Substitutions in a nanobody designed against cytidine deaminase

The target was a cytidine deaminase from the Terrabacteria group, an enzyme that converts cytidine to uridine. The binding site lay along a helix near its amino terminus and extended onto neighboring strands and loops. All structures and binding effects described here were computed, and would need experiments to confirm them.

Target sequence: MKIDYDKIYISASQARENAYAPYSRFSVGAAVLLRDGRIVAGANVENASYPLAICAERAALTAAYGAGARKEDIAAIGVVGATDLPISPCGACRQVIAELMDADAEVILYNLKKEKKIFRVKDLLPYPFEAGVLSDER

Starting nanobody sequence: QVQLVESGGGLVQPGRSLRLSCAASGYTISSKMTAWYRQAPGKQRELVASIDKDGNTIYADSVKGRFTISRDNGKNTVYLQMNSLKPEDTAVYYCNVGAELYWGQGTQVTVSS

Computed backbone of the complex, before any changes:
Amino acid sequence: MKIDYDKIYISASQARENAYAPYSRFSVGAAVLLRDGRIVAGANVENASYPLAICAERAALTAAYGAGARKEDIAAIGVVGATDLPISPCGACRQVIAELMDADAEVILYNLKKEKKIFRVKDLLPYPFEAGVLSDER
Amino acid sequence: QVQLVESGGGLVQPGRSLRLSCAASGYTISSKMTAWYRQAPGKQRELVASIDKDGNTIYADSVKGRFTISRDNGKNTVYLQMNSLKPEDTAVYYCNVGAELYWGQGTQVTVSS
């Protein structure tokens, strides 16, 4: 599959327009690209109880899973924010990406000038917490 | 309730022009990014053009120089002017806002002799 980076950027930017960020005023959009070409988008949704805030990446990935997608269905995620350099996901969001996407899938980070950095999932969080380290058998 | 209605499609000969319209209701397009997509039979839906709230545009390489996206905020309508049409432009054209939330029904464009 050839990834259309402009399509991802546009969808993530459209999602960013829907962000609920009254407390930080920092709006982020994300677009999950499925291997069949569909997009599932999300934006950050804040909460007055700050630990309940949900990042754009989690919103998009959980929506994709809720619609029946799994990691083998996901080709890429794009994330866009109003930052000088392409946006950097926080550590919690990197763990969400590491759990829900294949290690070789692409993560494309944008700013609002369409400048981008492209990573693979495995490049964003060294030694992530994985289910294989849990004592329970799955 | 958001509605998007595409119009202006049809059958035309190669080299001719068409102008597609996307009229929005229940949604103010002047403050939002609007995109045109197209889907040919047996192919994935592909981006054609977008226009953001500030008037910045993005075009797919295959249409750059031939297609122009524009907006009339007074009519709450986005346009796609399609010049120098080619058979490979044959597709259903969709207007989109709100990421994956709102799509029009599509309008068929067919370019053939």
């Amino acid at each position: 599959m050839k990834i259309d980076y402009d399509k991802i950027y546009i969808s993530a930017s459209q999602a960013r327009e829907n962000a609920y960020a009254p407390y930080s005023r920092f709006s982020v959009g994300a677009a999950v690209l499925l291997r069949d070409g569909r997009i599932v988008a999300g934006a950050n949704v804040e909460n007055a109880s700050y630990p309940l805030a949900i990042c754009a990446e989690r919103a998009a990935l959980t929506a994709a899973y809720g619609a029946g997608a799994r990691k083998e269905d996901i080709a890429a995620i794009g994330v866009v924010g109003a930052t000088d350099l392409p946006i950097s996901p926080c550590g919690a969001c990197r763990q969400v990406i590491a759990e829900l996407m294949d290690a070789d899938a692409e993560v494309i980070l944008y700013n609002l000038k369409k400048e981008k950095k492209i990573f693979r999932v495995k490049d964003l969080l060294p030694y992530p917490f994985e289910a294989g380290v849990l004592s329970d058998e799955r | 309730q958001v509605q998007l209605v595409e119009s202006g499609g049809g059958l035309v000969q190669p080299g001719r022009s068409l102008r597609l319209s996307c009229a929005a209701s229940g949604y103010t397009i002047s403050s939002k990014m609007t995109a045109w997509y197209r889907q040919a039979p047996g192919k994935q839906r592909e981006l054609v053009a977008s226009i953001d709230k500030d008037g910045n545009t993005i075009y797919a390489d295959s249409v750059k120089g031939r297609f122009t996206i524009s907006r009339d905020n007074g009519k709450n309508t986005v346009y796609l002017q399609m010049n120098s049409l080619k058979p490979e432009d044959t597709a259903v054209y969709y207007c989109n806002v709100g990421a994956e939330l709102y799509w029009g029904q599509g309008t068929q464009v067919t370019v053939s002799s």

Residues were numbered sequentially along each chain, without an antibody numbering scheme. At the start, the binder's M33, L47, S50 and I58 gathered around target I10. Binder N96 and the backbone of M33 hydrogen bonded to target Q14, while binder K32 lay against target E17 and binder E100 against target I39. This design was the first current lead, and each new design was made from the lead of the moment.

The first design, M33Q in CDR1, had an unfavorable predicted effect on binding. Methionine had rested against target I10, S13 and Q14. Glutamine kept the backbone hydrogen bonds to target Q14 and E17 and added a bond to S13, but lost I10. The new polar contact apparently did not repay the lost nonpolar packing.

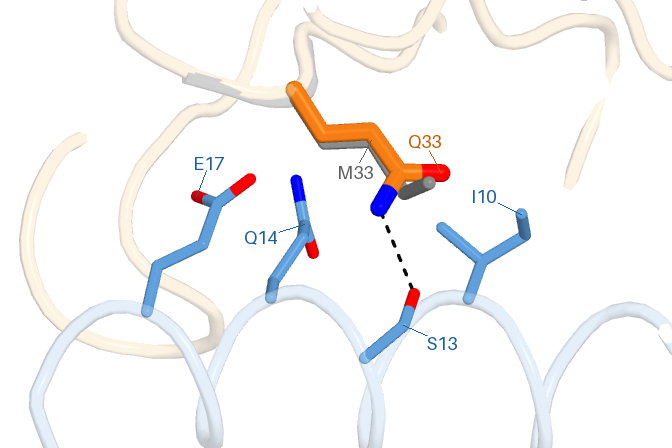
M33Q beside target I10, S13, Q14 and E17, with the old side chain in gray, the new one in orange and target residues in blue. The close-ups each come from a single predicted structure, whose polar contacts are dashed; the description keeps to bonds found in a majority of the models.

Against the current lead, A35G in CDR1 was predicted to lose heavily on binding. Alanine had only grazed target I10 and Q14, yet the glycine variant could not be placed reliably on the target. Such light contacts hardly explained the loss, though glycine may have loosened the binder's own structure.

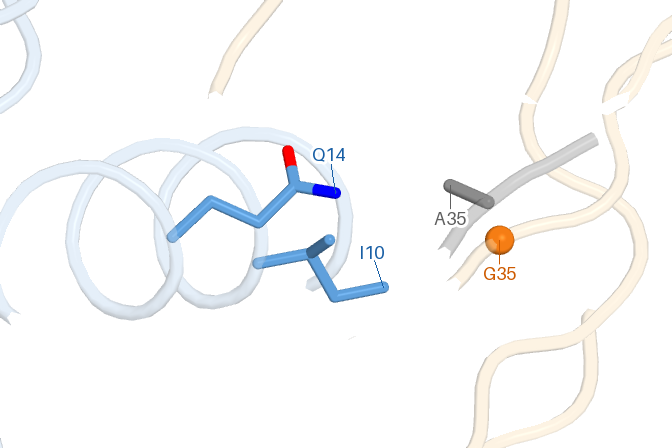
A35G with target I10 and Q14.

I58R in CDR2 yielded a binder expected to grip the target far less firmly. Isoleucine had fitted among target D6, Y9, I10 and K114, whereas arginine gave no dependable binding arrangement. A long, charged side chain may have suited this partly nonpolar patch less well than a compact, hydrophobic one.

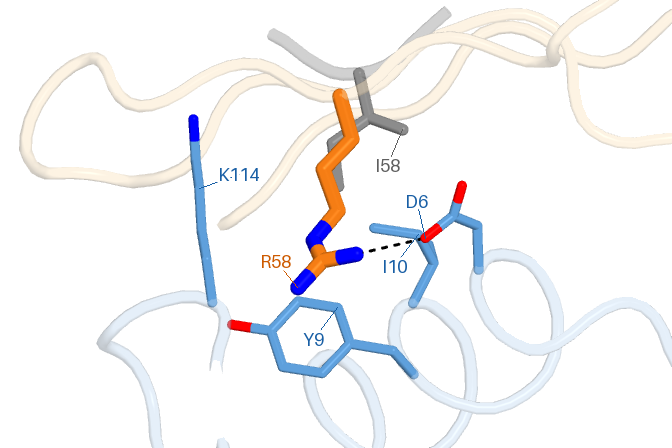
I58R with target D6, Y9, I10 and K114.

With S31D in CDR1, predicted binding went up. Serine and aspartate both only brushed target E17, so the contacts did not explain the gain, particularly as it put a negative charge near an acidic residue. S31D was carried forward in the current lead.

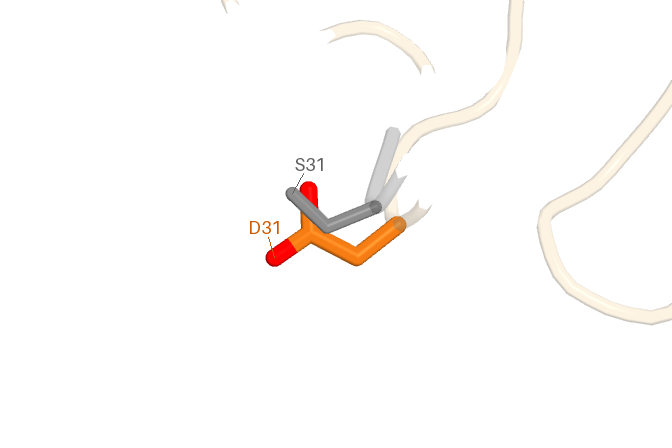
S31D, with no target residue near enough to be drawn.

In terms of predicted binding, I58W was a large step backward. Isoleucine's fit against target D6, Y9, I10 and K114 gave way to an uncertain placement of the binder. Since tryptophan is also hydrophobic, size and shape probably mattered here too.

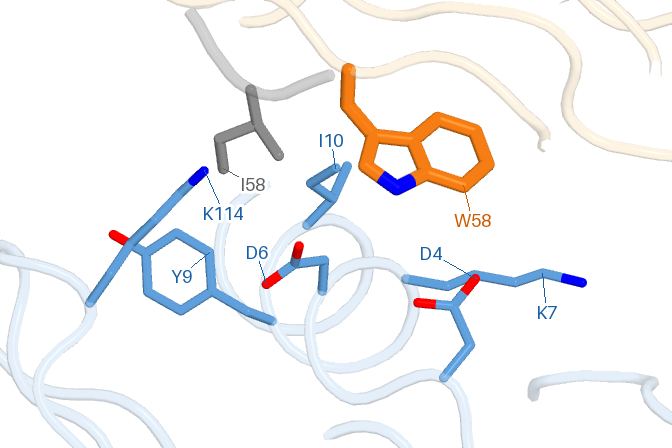
I58W with target D4, D6, K7, Y9, I10 and K114.

As for D31T+M33D, the nanobody ended up binding far worse in the model. Binder position 31 still only skimmed target E17. Aspartate at 33 kept the backbone bonds and hydrogen bonded to target S13, but gave up I10 and brought its negative charge close to E17. Repulsion and lost packing were plausible causes, although the two substitutions could not be separated.

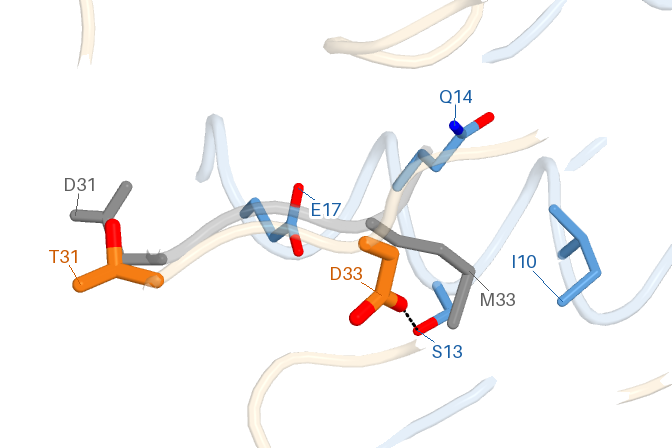
D31T+M33D with target I10, S13, Q14 and E17.

The computed effect of M33R on binding was unfavorable. Arginine retained the backbone bonds and the packing against target I10 and Q14, but lost S13 and formed no salt bridge with E17. Reaching target I10 thus seemed insufficient without methionine's particular shape and neutrality.

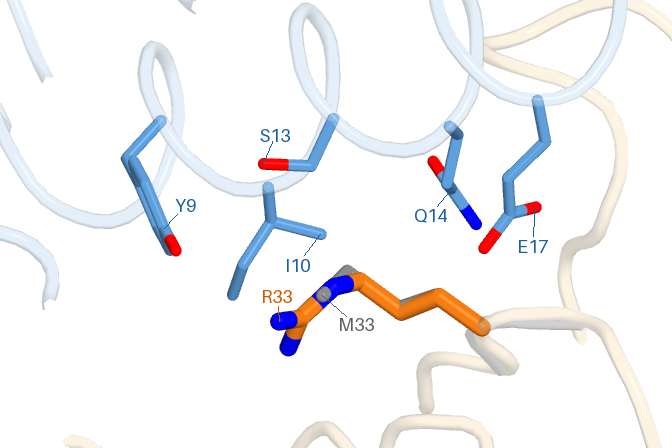
M33R with target Y9, I10, S13, Q14 and E17.

Set against the current lead, D31N+L101F lost on predicted binding. Binder D31 had lightly touched target E17, and L101 in CDR3 had done the same to target N18. Neither replacement held a steady contact, and these small changes did not reveal which was responsible.

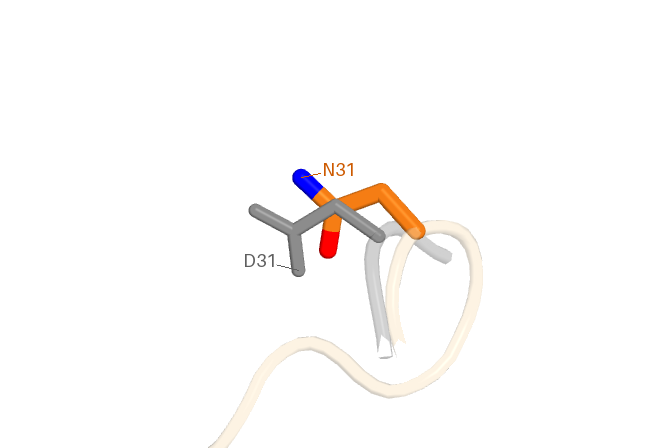
D31N, with no target residue close enough to appear.

K32R+N56I produced a binder modelled to hold the target much less firmly. Binder K32 had leaned on target E17, while N56 in CDR2 had made no lasting contact. The variant had no reliable placement. Arginine preserved the positive charge, so its shape or the change at 56 may have been the difficulty.

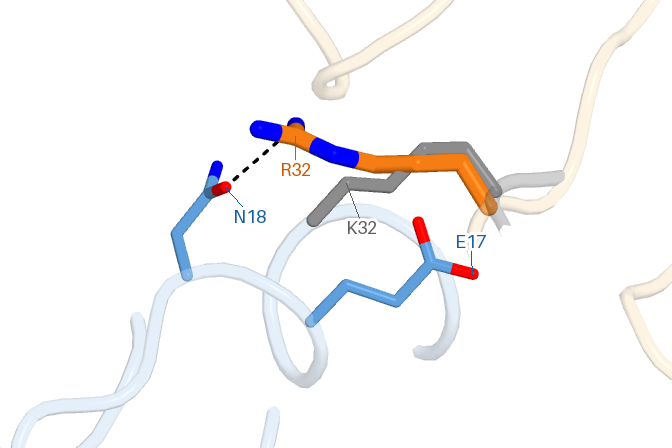
K32R with target E17 and N18.

With T34D+I58Y, computed binding fell sharply. Binder T34 had only grazed target Q14, while binder I58 had occupied the patch around target Y9 and I10. No convincing complex emerged. This was consistent with a dislike of large side chains at 58, though the new charge at 34 could also have contributed.

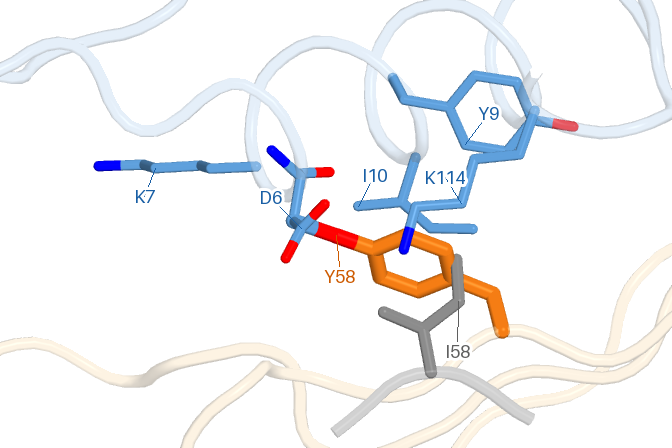
I58Y with target D6, K7, Y9, I10 and K114.

For predicted binding, Y27L+N96Y was a major setback. Binder Y27 in CDR1 had scarcely reached target E17, but N96 in CDR3 had hydrogen bonded to target Q14 through both backbone and side chain. The variant could not be positioned with confidence. A bulky tyrosine may have disrupted that polar fit, but its effect was not isolated.

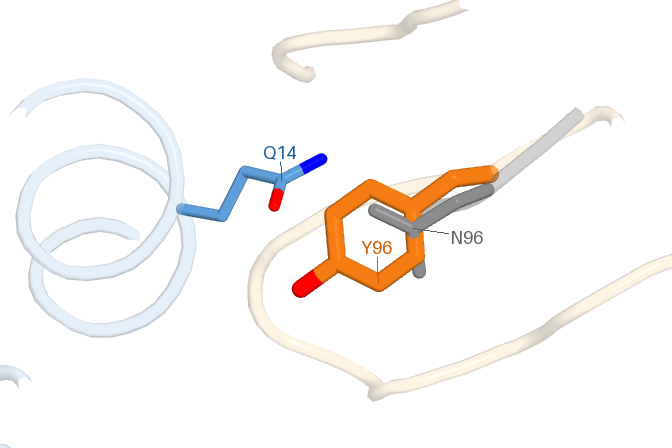
N96Y with target Q14, the variant laid onto the earlier design's pose.

As for I29L+L101S, the nanobody was predicted to bind better. Binder position 29 in CDR1 had no steady target contact before or after, and serine at 101 gave up leucine's faint touch on target N18. The contacts did not account for the gain, and neither substitution could be credited alone. Both joined S31D in the current lead.

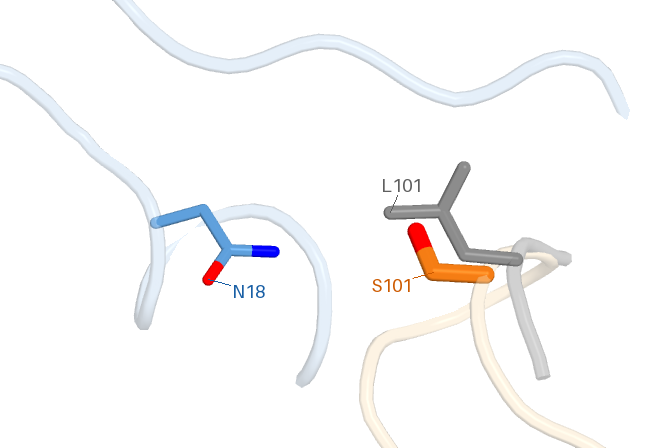
L101S with target N18.

M33N+A99S was strongly unfavorable for modelled binding. In the current lead, A99 in CDR3 sat against target Q14 and A15 and made a backbone hydrogen bond to Q14. Serine kept these and added a bond to the backbone of target S11. Asparagine at 33, however, lost the packing on target I10 and S13, which may have outweighed any benefit.

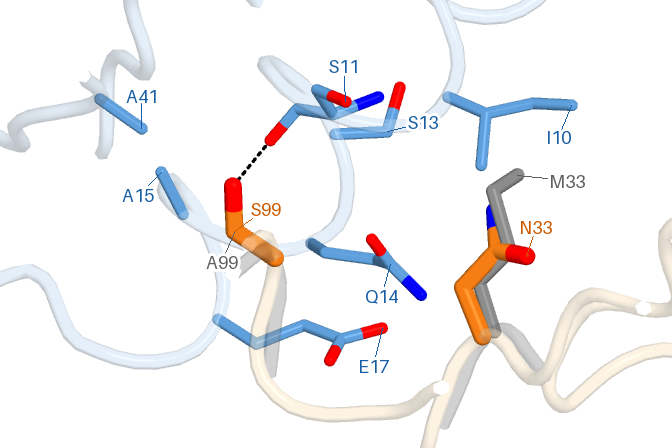
M33N+A99S with target I10, S11, S13, Q14, A15, E17 and A41.

Against the current lead, G98K in CDR3 was expected to lose on binding by a wide margin. Both residues made only glancing contact with target Q14 and N18, leaving the result unexplained at the interface. Glycine may have allowed a loop shape that lysine could not easily adopt.

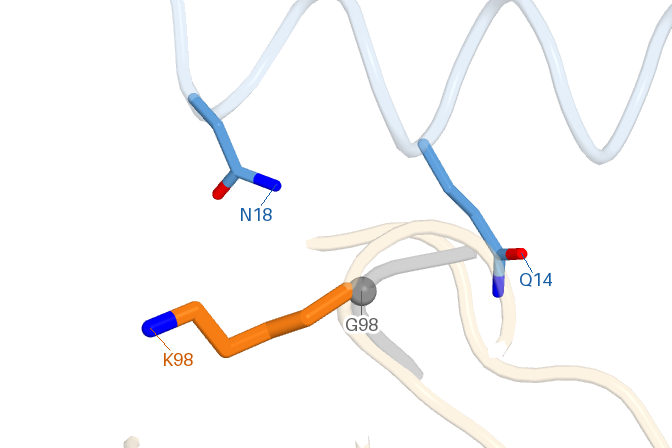
G98K with target Q14 and N18.

D31S+E100I gave a binder with a far weaker predicted grip. Position 31 still brushed target E17, but serine undid the earlier favorable substitution. Isoleucine at 100 traded glutamate's packing on target I39 for a faint touch on A41, and binder A99 lost its backbone bond to target Q14, suggesting that CDR3 had shifted.

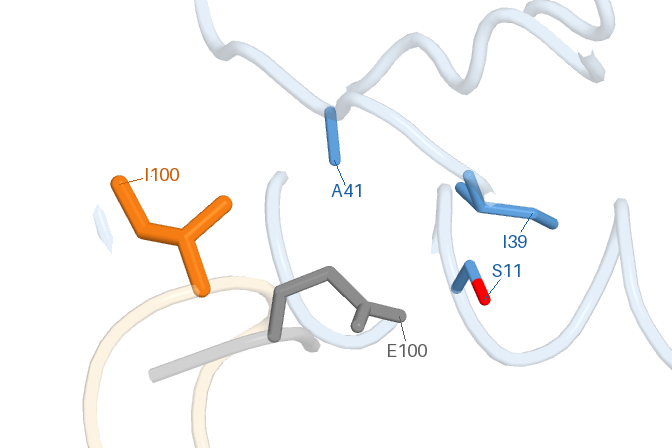
E100I with target S11, I39 and A41.

With D31T+V97F, expected binding dropped steeply. Before and after, binder position 31 only skimmed target E17, and position 97 in CDR3 only skimmed target Q14. The contacts offered no explanation, and either losing aspartate or adding a bulky ring could have mattered.

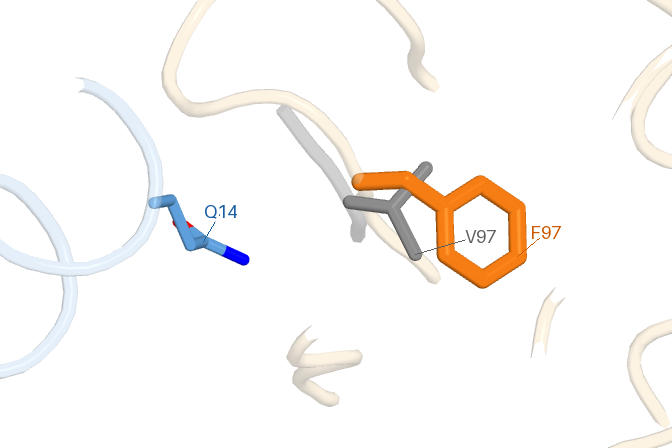
V97F with target Q14.

In terms of computed binding, A99I was a long step back from the current lead. Isoleucine kept contact with target A15 and reached A41, but lost both the packing and the backbone bond to Q14. The larger, branched side chain probably pushed the loop away from that glutamine.

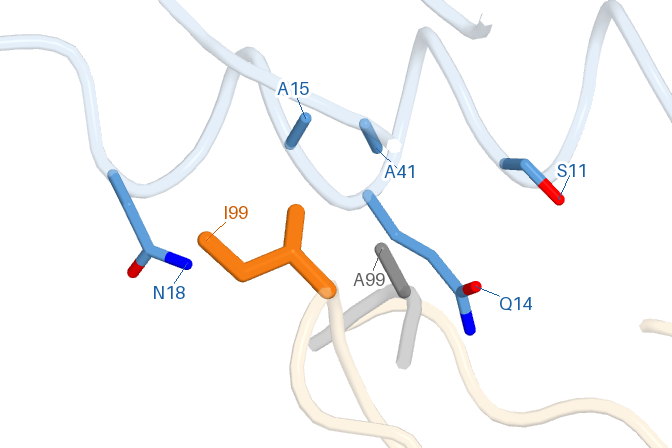
A99I with target S11, Q14, A15, N18 and A41.

As for Y27S, the design ended up with far worse predicted binding. Tyrosine's light touch on target E17 disappeared, and binder K32 also stopped resting against E17. The aromatic ring may have supported the shape of CDR1 and so positioned the lysine.

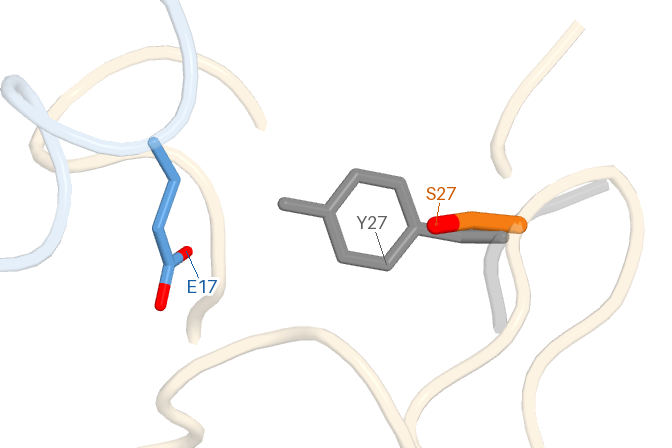
Y27S with target E17.

The best design overall carried I29L+S31D+L101S. It was predicted to bind far better than the starting nanobody, with moderate confidence in its modelled interface.

Final nanobody sequence: QVQLVESGGGLVQPGRSLRLSCAASGYTLSDKMTAWYRQAPGKQRELVASIDKDGNTIYADSVKGRFTISRDNGKNTVYLQMNSLKPEDTAVYYCNVGAESYWGQGTQVTVSS

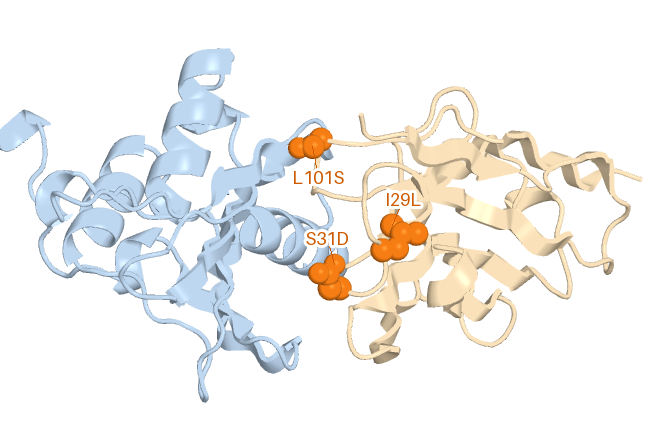
The final complex, with the target in pale blue, the binder in pale orange and the side chains of I29L+S31D+L101S as orange spheres.

For this target, the predictions favored nonpolar packing around target I10 together with hydrogen bonds to target Q14 and E17. On the binder, that meant a flexible, hydrophobic methionine at 33 and a compact isoleucine at 58, accompanied by L47 and S50, which were never varied. Near target Q14, they favored a hydrogen-bonding asparagine at binder 96 and small residues at 98 and 99. Binder K32 and E100 met target E17 and I39, while framework Y37 and Q44 met target K7 and D36. The evidence for binder 32, 96 and 100 came only from paired substitutions.

The predictions disfavored polar or charged replacements at binder 33, large side chains at 58, 98 or 99, glycine at 35, and removal of the ring at 27. The predicted gains came from positions with little or no target contact, namely aspartate at 31 and the pairing of leucine at 29 with serine at 101, which left the central contacts intact.